Researcher: The target is a PEGA domain-containing protein from Sorangium cellulosum: MLPEDLPLATGHKVPEGHGMLEVIAGSGDTLFVDGRKVGTGSVKLPLAPKDGAYEIRAKLRDEERVRFALVKAGRLTRLRIAPPWRR

The starting design is a 90-residue minibinder: MSEEELKEKEYRELYEKYGAALNYVYVMVLANLGKEKVTIKFRGKSVTLTKKEMKKYLKYYEKFENGEISLEERIEAIEEMLDIMKKLVQ

Predicted starting complex, target first:
Amino acid sequence: MLPEDLPLATGHKVPEGHGMLEVIAGSGDTLFVDGRKVGTGSVKLPLAPKDGAYEIRAKLRDEERVRFALVKAGRLTRLRIAPPWRR
Amino acid sequence: MSEEELKEKEYRELYEKYGAALNYVYVMVLANLGKEKVTIKFRGKSVTLTKKEMKKYLKYYEKFENGEISLEERIEAIEEMLDIMKKLVQ
């Protein structure tokens, strides 16, 4: 599951110099970006680009998946995180 | 413990230890495809990958993540990737 680098949809409002990160996981997953809880299941949030990638964690009970994503100004980065059914 | 359970434990231990580094390198290789070299820094360590090493890494990562393969083949793919990024995980 490759991260997708997409244009921002018309009508999305992001601060200047920011991109959008969309994380799509299972409905029961708690999501963290750089250690901060951002929601469950799916989230879409504006983030400034940084040196390196954002760390995304998806947690379901005792299972945790860690992924990284780069954010680019004016772009949508979409990351799908599979359920933990395979270990 | 059965042989299958021992292999599953081995996979889990490798993934717990190295999974974050494996994914980080994957993301950085993707961002730098087409370049002759990339230097990747992760948790205070670095590795420089050539174009050939980047292509090889992507091949093994794709196999590791998206293939319908045995646990043995999955562990082997991890080991190949770890060999490529040796300095990051030593």
């Amino acid at each position: 599951m490759l991260p997708e680098d997409l244009p921002l949809a018309t009508g999305h409002k992001v601060p200047e110099g920011h991109g959008m990160l969309e994380v799509i996981a299972g409905s029961g997953d708690t999501l963290f970006v750089d250690g901060r809880k951002v929601g469950t299941g799916s989230v879409k949030l504006p983030l400034a680009p940084k040196d390196g990638a954002y760390e995304i964690r998806a947690k379901l009970r005792d299972e945790e998946r860690v992924r990284f994503a780069l954010v680019k100004a004016g772009r949508l980065t979409r990351l799908r995180i599979a359920p933990p059914w395979r270990r | 413990m059965s042989e299958e359970e021992l292999k599953e434990k081995e996979y889990r231990e490798l993934y717990e230890k190295y999974g974050a580094a494996l994914n980080y390198v994957y993301v950085m290789v993707l961002a730098n495809l087409g370049k002759e070299k990339v230097t990747i820094k992760f948790r205070g360590k670095s590795v420089t990958l050539t174009k050939k090493e980047m292509k090889k890494y992507l091949k093994y990562y794709e196999k590791f993540e998206n293939g319908e393969i045995s646990l043995e083949e999955r562990i082997e793919a991890i080991e190949e990737m770890l060999d490529i990024m040796k300095k990051l995980v030593q």

How does it sit on the target?

Modeller: The structures and binding changes all come from computational prediction, not measurement. The binder's first helix lies against a target strand. Binder Y15 hydrogen-bonds to target R67, and binder N23 to the backbone of target F68. Binder A20, N23, Y24, V27 and F42 gather around that phenylalanine, while binder Y26 and L30 rest on target L2. From the second helix, binder E65 forms a salt bridge with target R67.

Researcher: Should the binder replacement E8K be considered a gain-of-binding variant?

Modeller: No, it is predicted to be neutral. In the first helix, binder E8 only grazes target R87, and lysine finds no lasting partner. Binder M28 gains contact with target A53, while binder E65 loses its salt bridge. The start remains the running best.

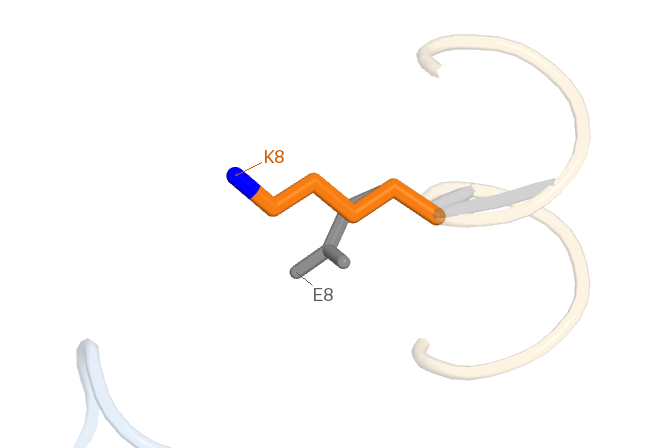
E8K, with the old side chain gray and the new one orange; target residues, blue in close-ups, are too distant to appear here. Throughout, dashed lines are the polar contacts of just the one model drawn; some don't hold up in repeat predictions, and the text doesn't count them.

Researcher: Does R12E+A20M+E65L show enhanced affinity over the running best?

Modeller: No, predicted affinity is greatly diminished, and no reliable pose emerges. Binder A20 sits against target V66 and F68, where methionine may be too bulky. Leucine cannot keep binder E65's salt bridge, and binder R12, which skims target E63, reverses its charge. No single replacement can be blamed.

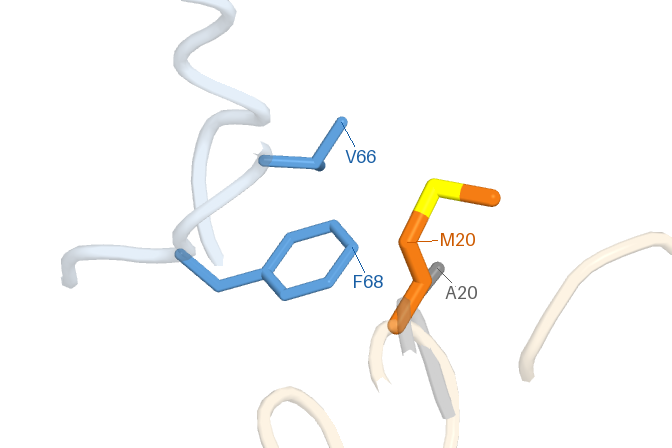
A20M beside target V66 and F68.

Researcher: Judge Y24E: does binding drop?

Modeller: Yes, modelled binding drops sharply. Glutamate still touches target F68, as the tyrosine does, but binder F42 loses its contact there. A carboxylate is probably a poor neighbour for that nonpolar ring, since burying a charge is costly.

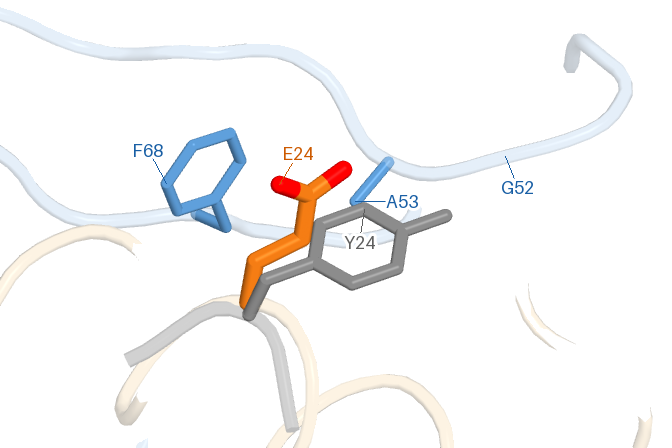
Y24E with target G52, A53 and F68.

Researcher: After N23S, does binding go down?

Modeller: No, predicted binding goes up, making this the running best. Serine gives up asparagine's packing against target F68 but keeps the backbone hydrogen bond and the contact with target R67. The pose shifts: binder Y11 and R12 reach target W85, and binder Y15 leans on target R67. Binder R43 leaves the like-charged target R57, though binder E65 loses its salt bridge. The shorter side chain may let the helix settle more comfortably.

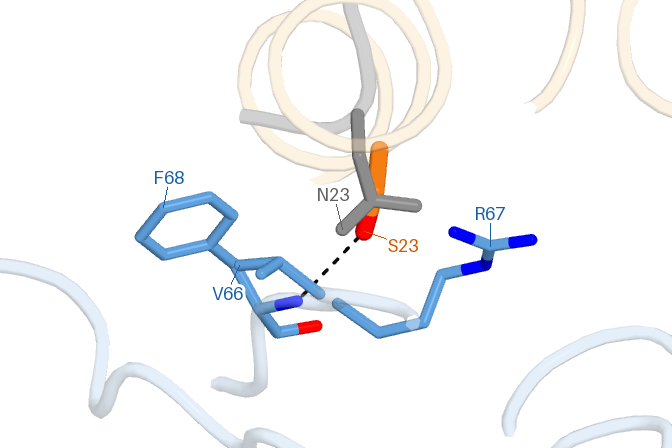
N23S with target V66, R67 and F68.

Researcher: Explain what G19S+Y24H+D83P does to binding.

Modeller: It enhances computed binding, and all three replacements carry forward. Histidine keeps an aromatic ring against target F68, and binder S19, like the glycine, just brushes target V66 and R67. Binder position 83, in the third helix, stays off the interface. Binder R43 gains a salt bridge with target E55 but nears target R57 again, and binder Y15 loses its packing on target R67. The credit cannot be divided.

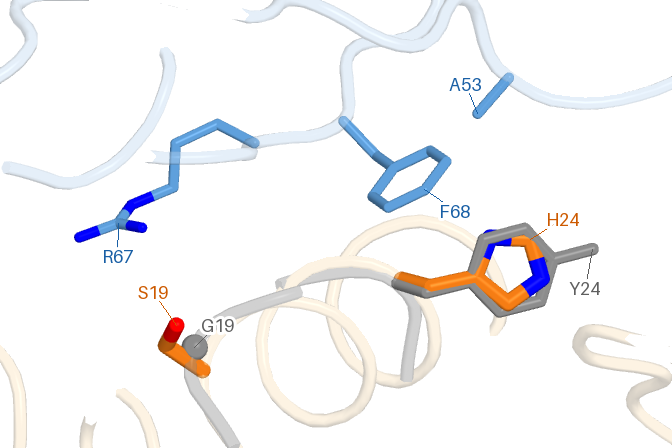
Y24H and G19S with target A53, R67 and F68.

Researcher: Is E79K a gain-of-binding variant?

Modeller: No, the predicted effect is neutral, so it is not kept. Neither side chain at this third-helix position holds a target contact, which probably explains why the charge reversal matters little.

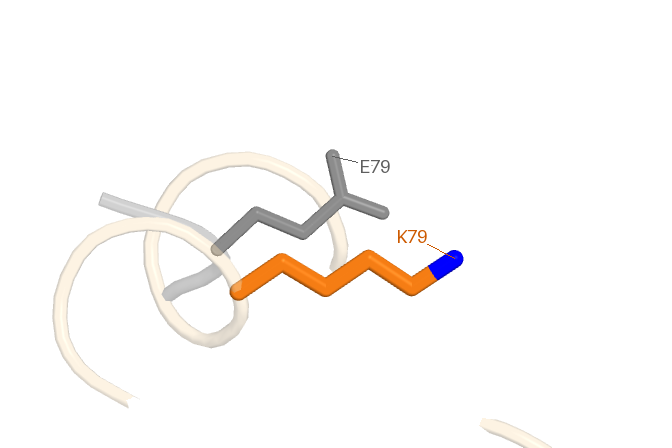
E79K, with no target residue near enough to draw.

Researcher: Does E8D+R12M+M28L+A31L enhance affinity?

Modeller: No, expected affinity is comparable, and the running best stands. Binder position 12 trades target W85 for target R87, which binder Y15 also reaches. Binder L28 and L31 turn glancing contacts into packing on target G52 and L70 respectively, while binder position 8 stays free. The added packing brings no clear benefit.

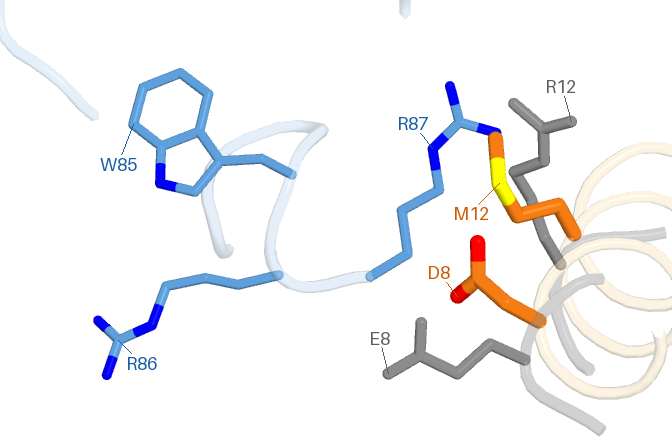
R12M and E8D with target W85, R86 and R87.

Researcher: Judge E8D+A20S+Y26R+R43W: does binding drop?

Modeller: Yes, predicted binding drops steeply, leaving no trustworthy pose. Binder Y26 covers target L2 and P3, a nonpolar patch that may suit arginine poorly. Tryptophan cannot replace binder R43's salt bridge with target E55, and serine at binder position 20 brings a hydroxyl toward target V66. Any of these could contribute.

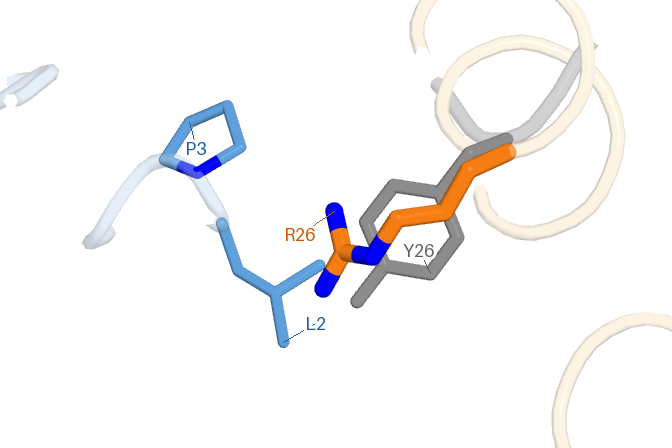
Y26R beside target L2 and P3.

Researcher: After E8Q+Y11H+E62Y, does binding go down?

Modeller: Yes, modelled binding goes down. Binder Y11 rests on target W85, and histidine loses that contact. Binder position 62, in the second helix, touches target L2 either way, and binder position 8 remains unengaged. The lost aromatic packing is a plausible cause, though this round does not isolate it.

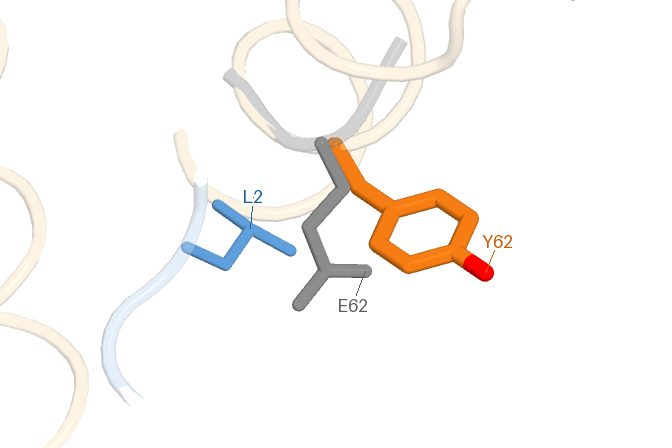
E62Y beside target L2.

Researcher: What does Y15P+E16D+S23M+R43K do to binding?

Modeller: It severely impairs predicted binding, and the binder cannot be placed with confidence. Proline removes binder Y15's hydrogen bond to target R67 and may distort the helix. Methionine lacks the hydroxyl that binder S23 offers the target F68 backbone. The other replacements keep their charges but shorten the reach toward target W85 and E55.

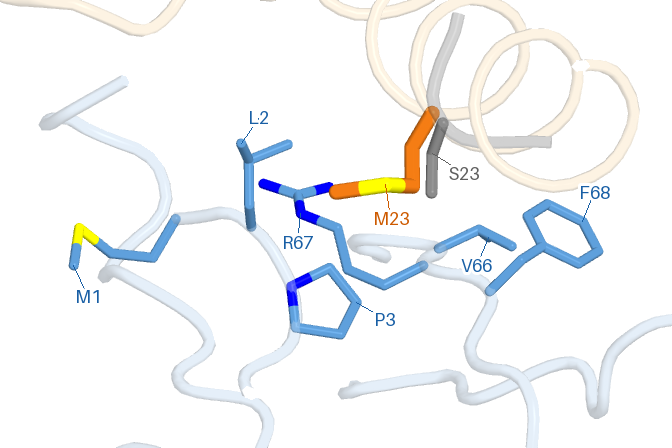
S23M with target M1, L2, P3, V66, R67 and F68.

Researcher: Should E8S+Y15F+A20V+R43Q count as a gain-of-binding variant?

Modeller: No, it is predicted to lose binding heavily. Binder F15 lacks tyrosine's hydrogen bond to target R67, and binder Q43 lacks the salt bridge with target E55. Binder V20 reaches target F68 as well as V66, and binder A31 meets target L70, but binder F42 and R12 lose target F68 and W85 respectively. The new nonpolar contacts apparently cannot cover these losses.

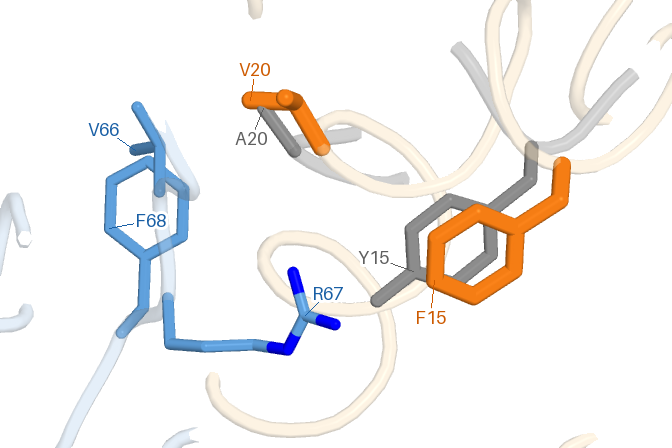
A20V and Y15F with target V66, R67 and F68.

Researcher: Does S23T show enhanced affinity over the running best?

Modeller: No, computed affinity is greatly diminished, with no dependable pose. Binder S23 nestles against target R67 and hydrogen-bonds to the target F68 backbone. Threonine keeps the hydroxyl but adds a methyl group. Since the larger asparagine can make that bond, the likely trouble is branching right beside the helix backbone.

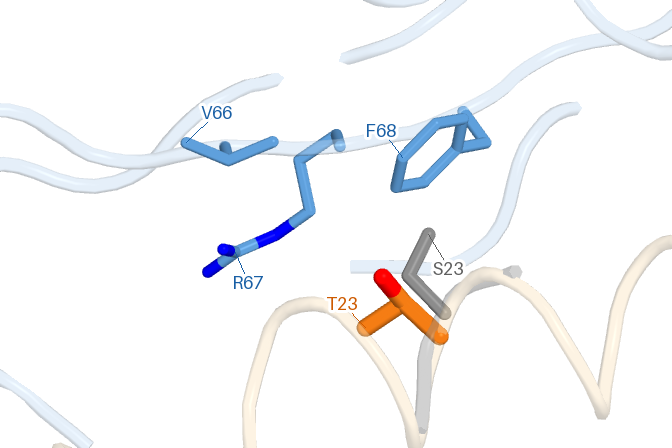
S23T with target V66, R67 and F68.

Researcher: Judge Y15E+L22A+G34D+L58I: does binding drop?

Modeller: No, predicted binding climbs, and this becomes the running best. Binder position 15 exchanges its hydrogen bond to target R67 for a faint contact with target R87. The other replaced positions have no steady target contact before or after. Glutamate may suit the nearby arginines, but the contacts do not explain the gain.

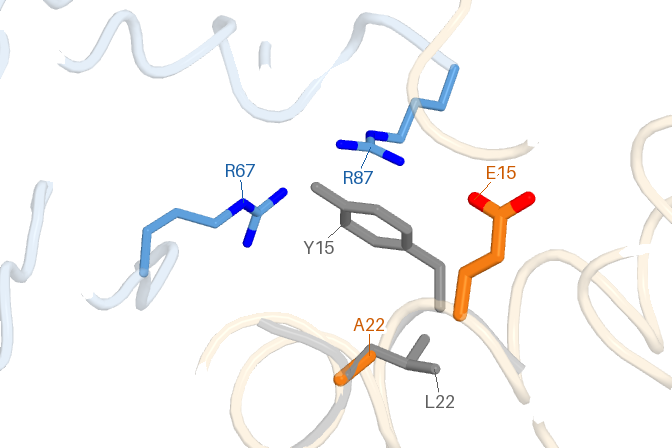
Y15E and L22A with target R67 and R87.

Researcher: After S23N+H24Y+E65S, does binding go down?

Modeller: Yes, modelled binding goes far down. Binder N23 and Y24, both starting residues, keep their positions' contacts and add packing on target F68 and A53 respectively. However, binder S65 loses glutamate's hydrogen bond to the target M1 backbone and its contact with target L2. Binder Y26 also releases target P3, and binder E62 releases target L2. A looser hold on the target's N-terminus may contribute, as may the reversions.

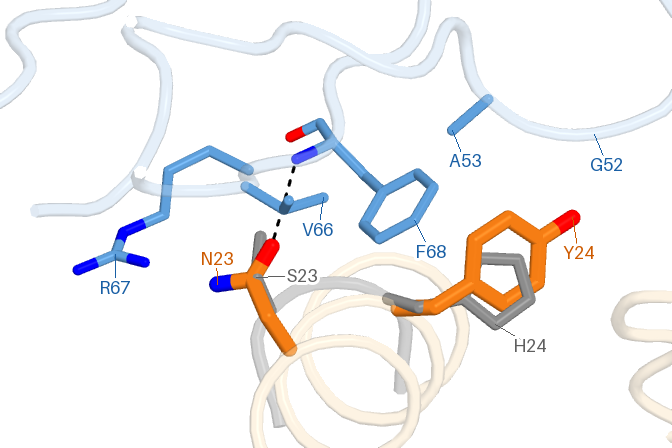
S23N and H24Y with target G52, A53, V66, R67 and F68.

Researcher: Explain what Y11F+Y57N+G67E+Q90D does to binding.

Modeller: It enhances predicted binding and is carried forward. Binder E67, in a loop, lightly touches target M1 and A82, where glycine has no steady contact. Binder positions 11, 57 and 90 are unengaged in both designs. Elsewhere, target R67 gains salt bridges from binder E15 and E65 and a hydrogen bond from binder S19. That network may explain the gain, though it cannot be traced to one replacement.

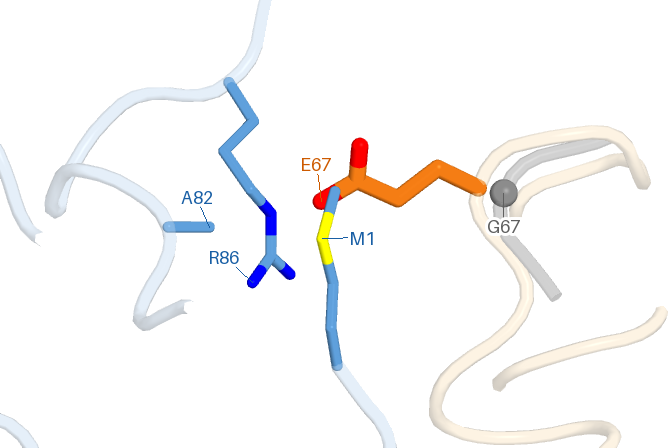
G67E with target M1, A82 and R86.

Researcher: Is E8W+Y26L+V27Y+E65V a gain-of-binding variant?

Modeller: No, a large loss of binding is predicted, without a credible pose. Valine cannot reproduce binder E65's polar bonds to target M1 and R67. Tyrosine may crowd the spot where binder V27 meets target F68 and L70, and leucine removes binder Y26's ring from target L2 and P3. Their separate effects are unknown.

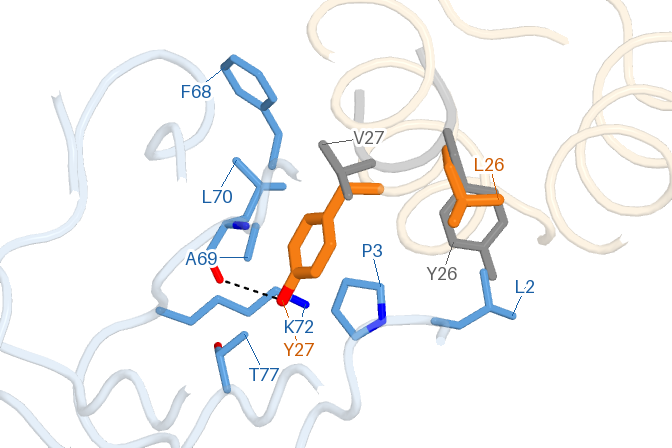
V27Y and Y26L with target residues including L2, P3, F68 and L70.

Researcher: Which design is best overall?

Modeller: The one combining N23S, G19S+Y24H+D83P, Y15E+L22A+G34D+L58I and Y11F+Y57N+G67E+Q90D. It has a confidently modelled interface and is predicted to bind far better than the start: MSEEELKEKEFRELEEKYSAAASHVYVMVLANLDKEKVTIKFRGKSVTLTKKEMKKNIKYYEKFENEEISLEERIEAIEEMLPIMKKLVD

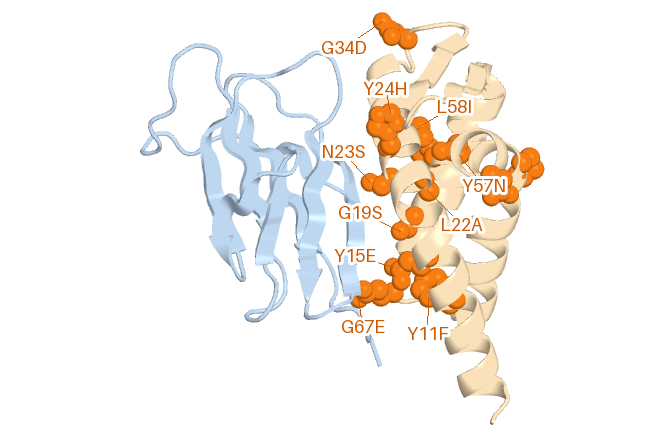
The final complex, with the target pale blue, the binder pale orange and side chains that differ from the start as orange spheres.

Researcher: What does this target want from a binder?

Modeller: The predictions favor a helix lying close along target V66 to L70. Serine at binder position 23, bonded to the target F68 backbone, has the clearest support. Around that phenylalanine and its neighbours, they favor a small alanine at binder position 20, rings at 24 and 42, and valine at 27.

They also favor acidic and hydroxyl partners for target R67, supplied by binder E15, S19 and E65. Binder Y26, Y61, E62 and E65 enclose target L2, binder R43 pairs with target E55, and binder R12 lies on target W85. These preferences rest on contacts and grouped replacements, so they are less certain.

The predictions argue most directly against threonine at binder position 23 and glutamate at 24. More tentatively, they discourage bulk at 20 or 27, proline within the first helix, and giving up binder Y26, R43 or E65.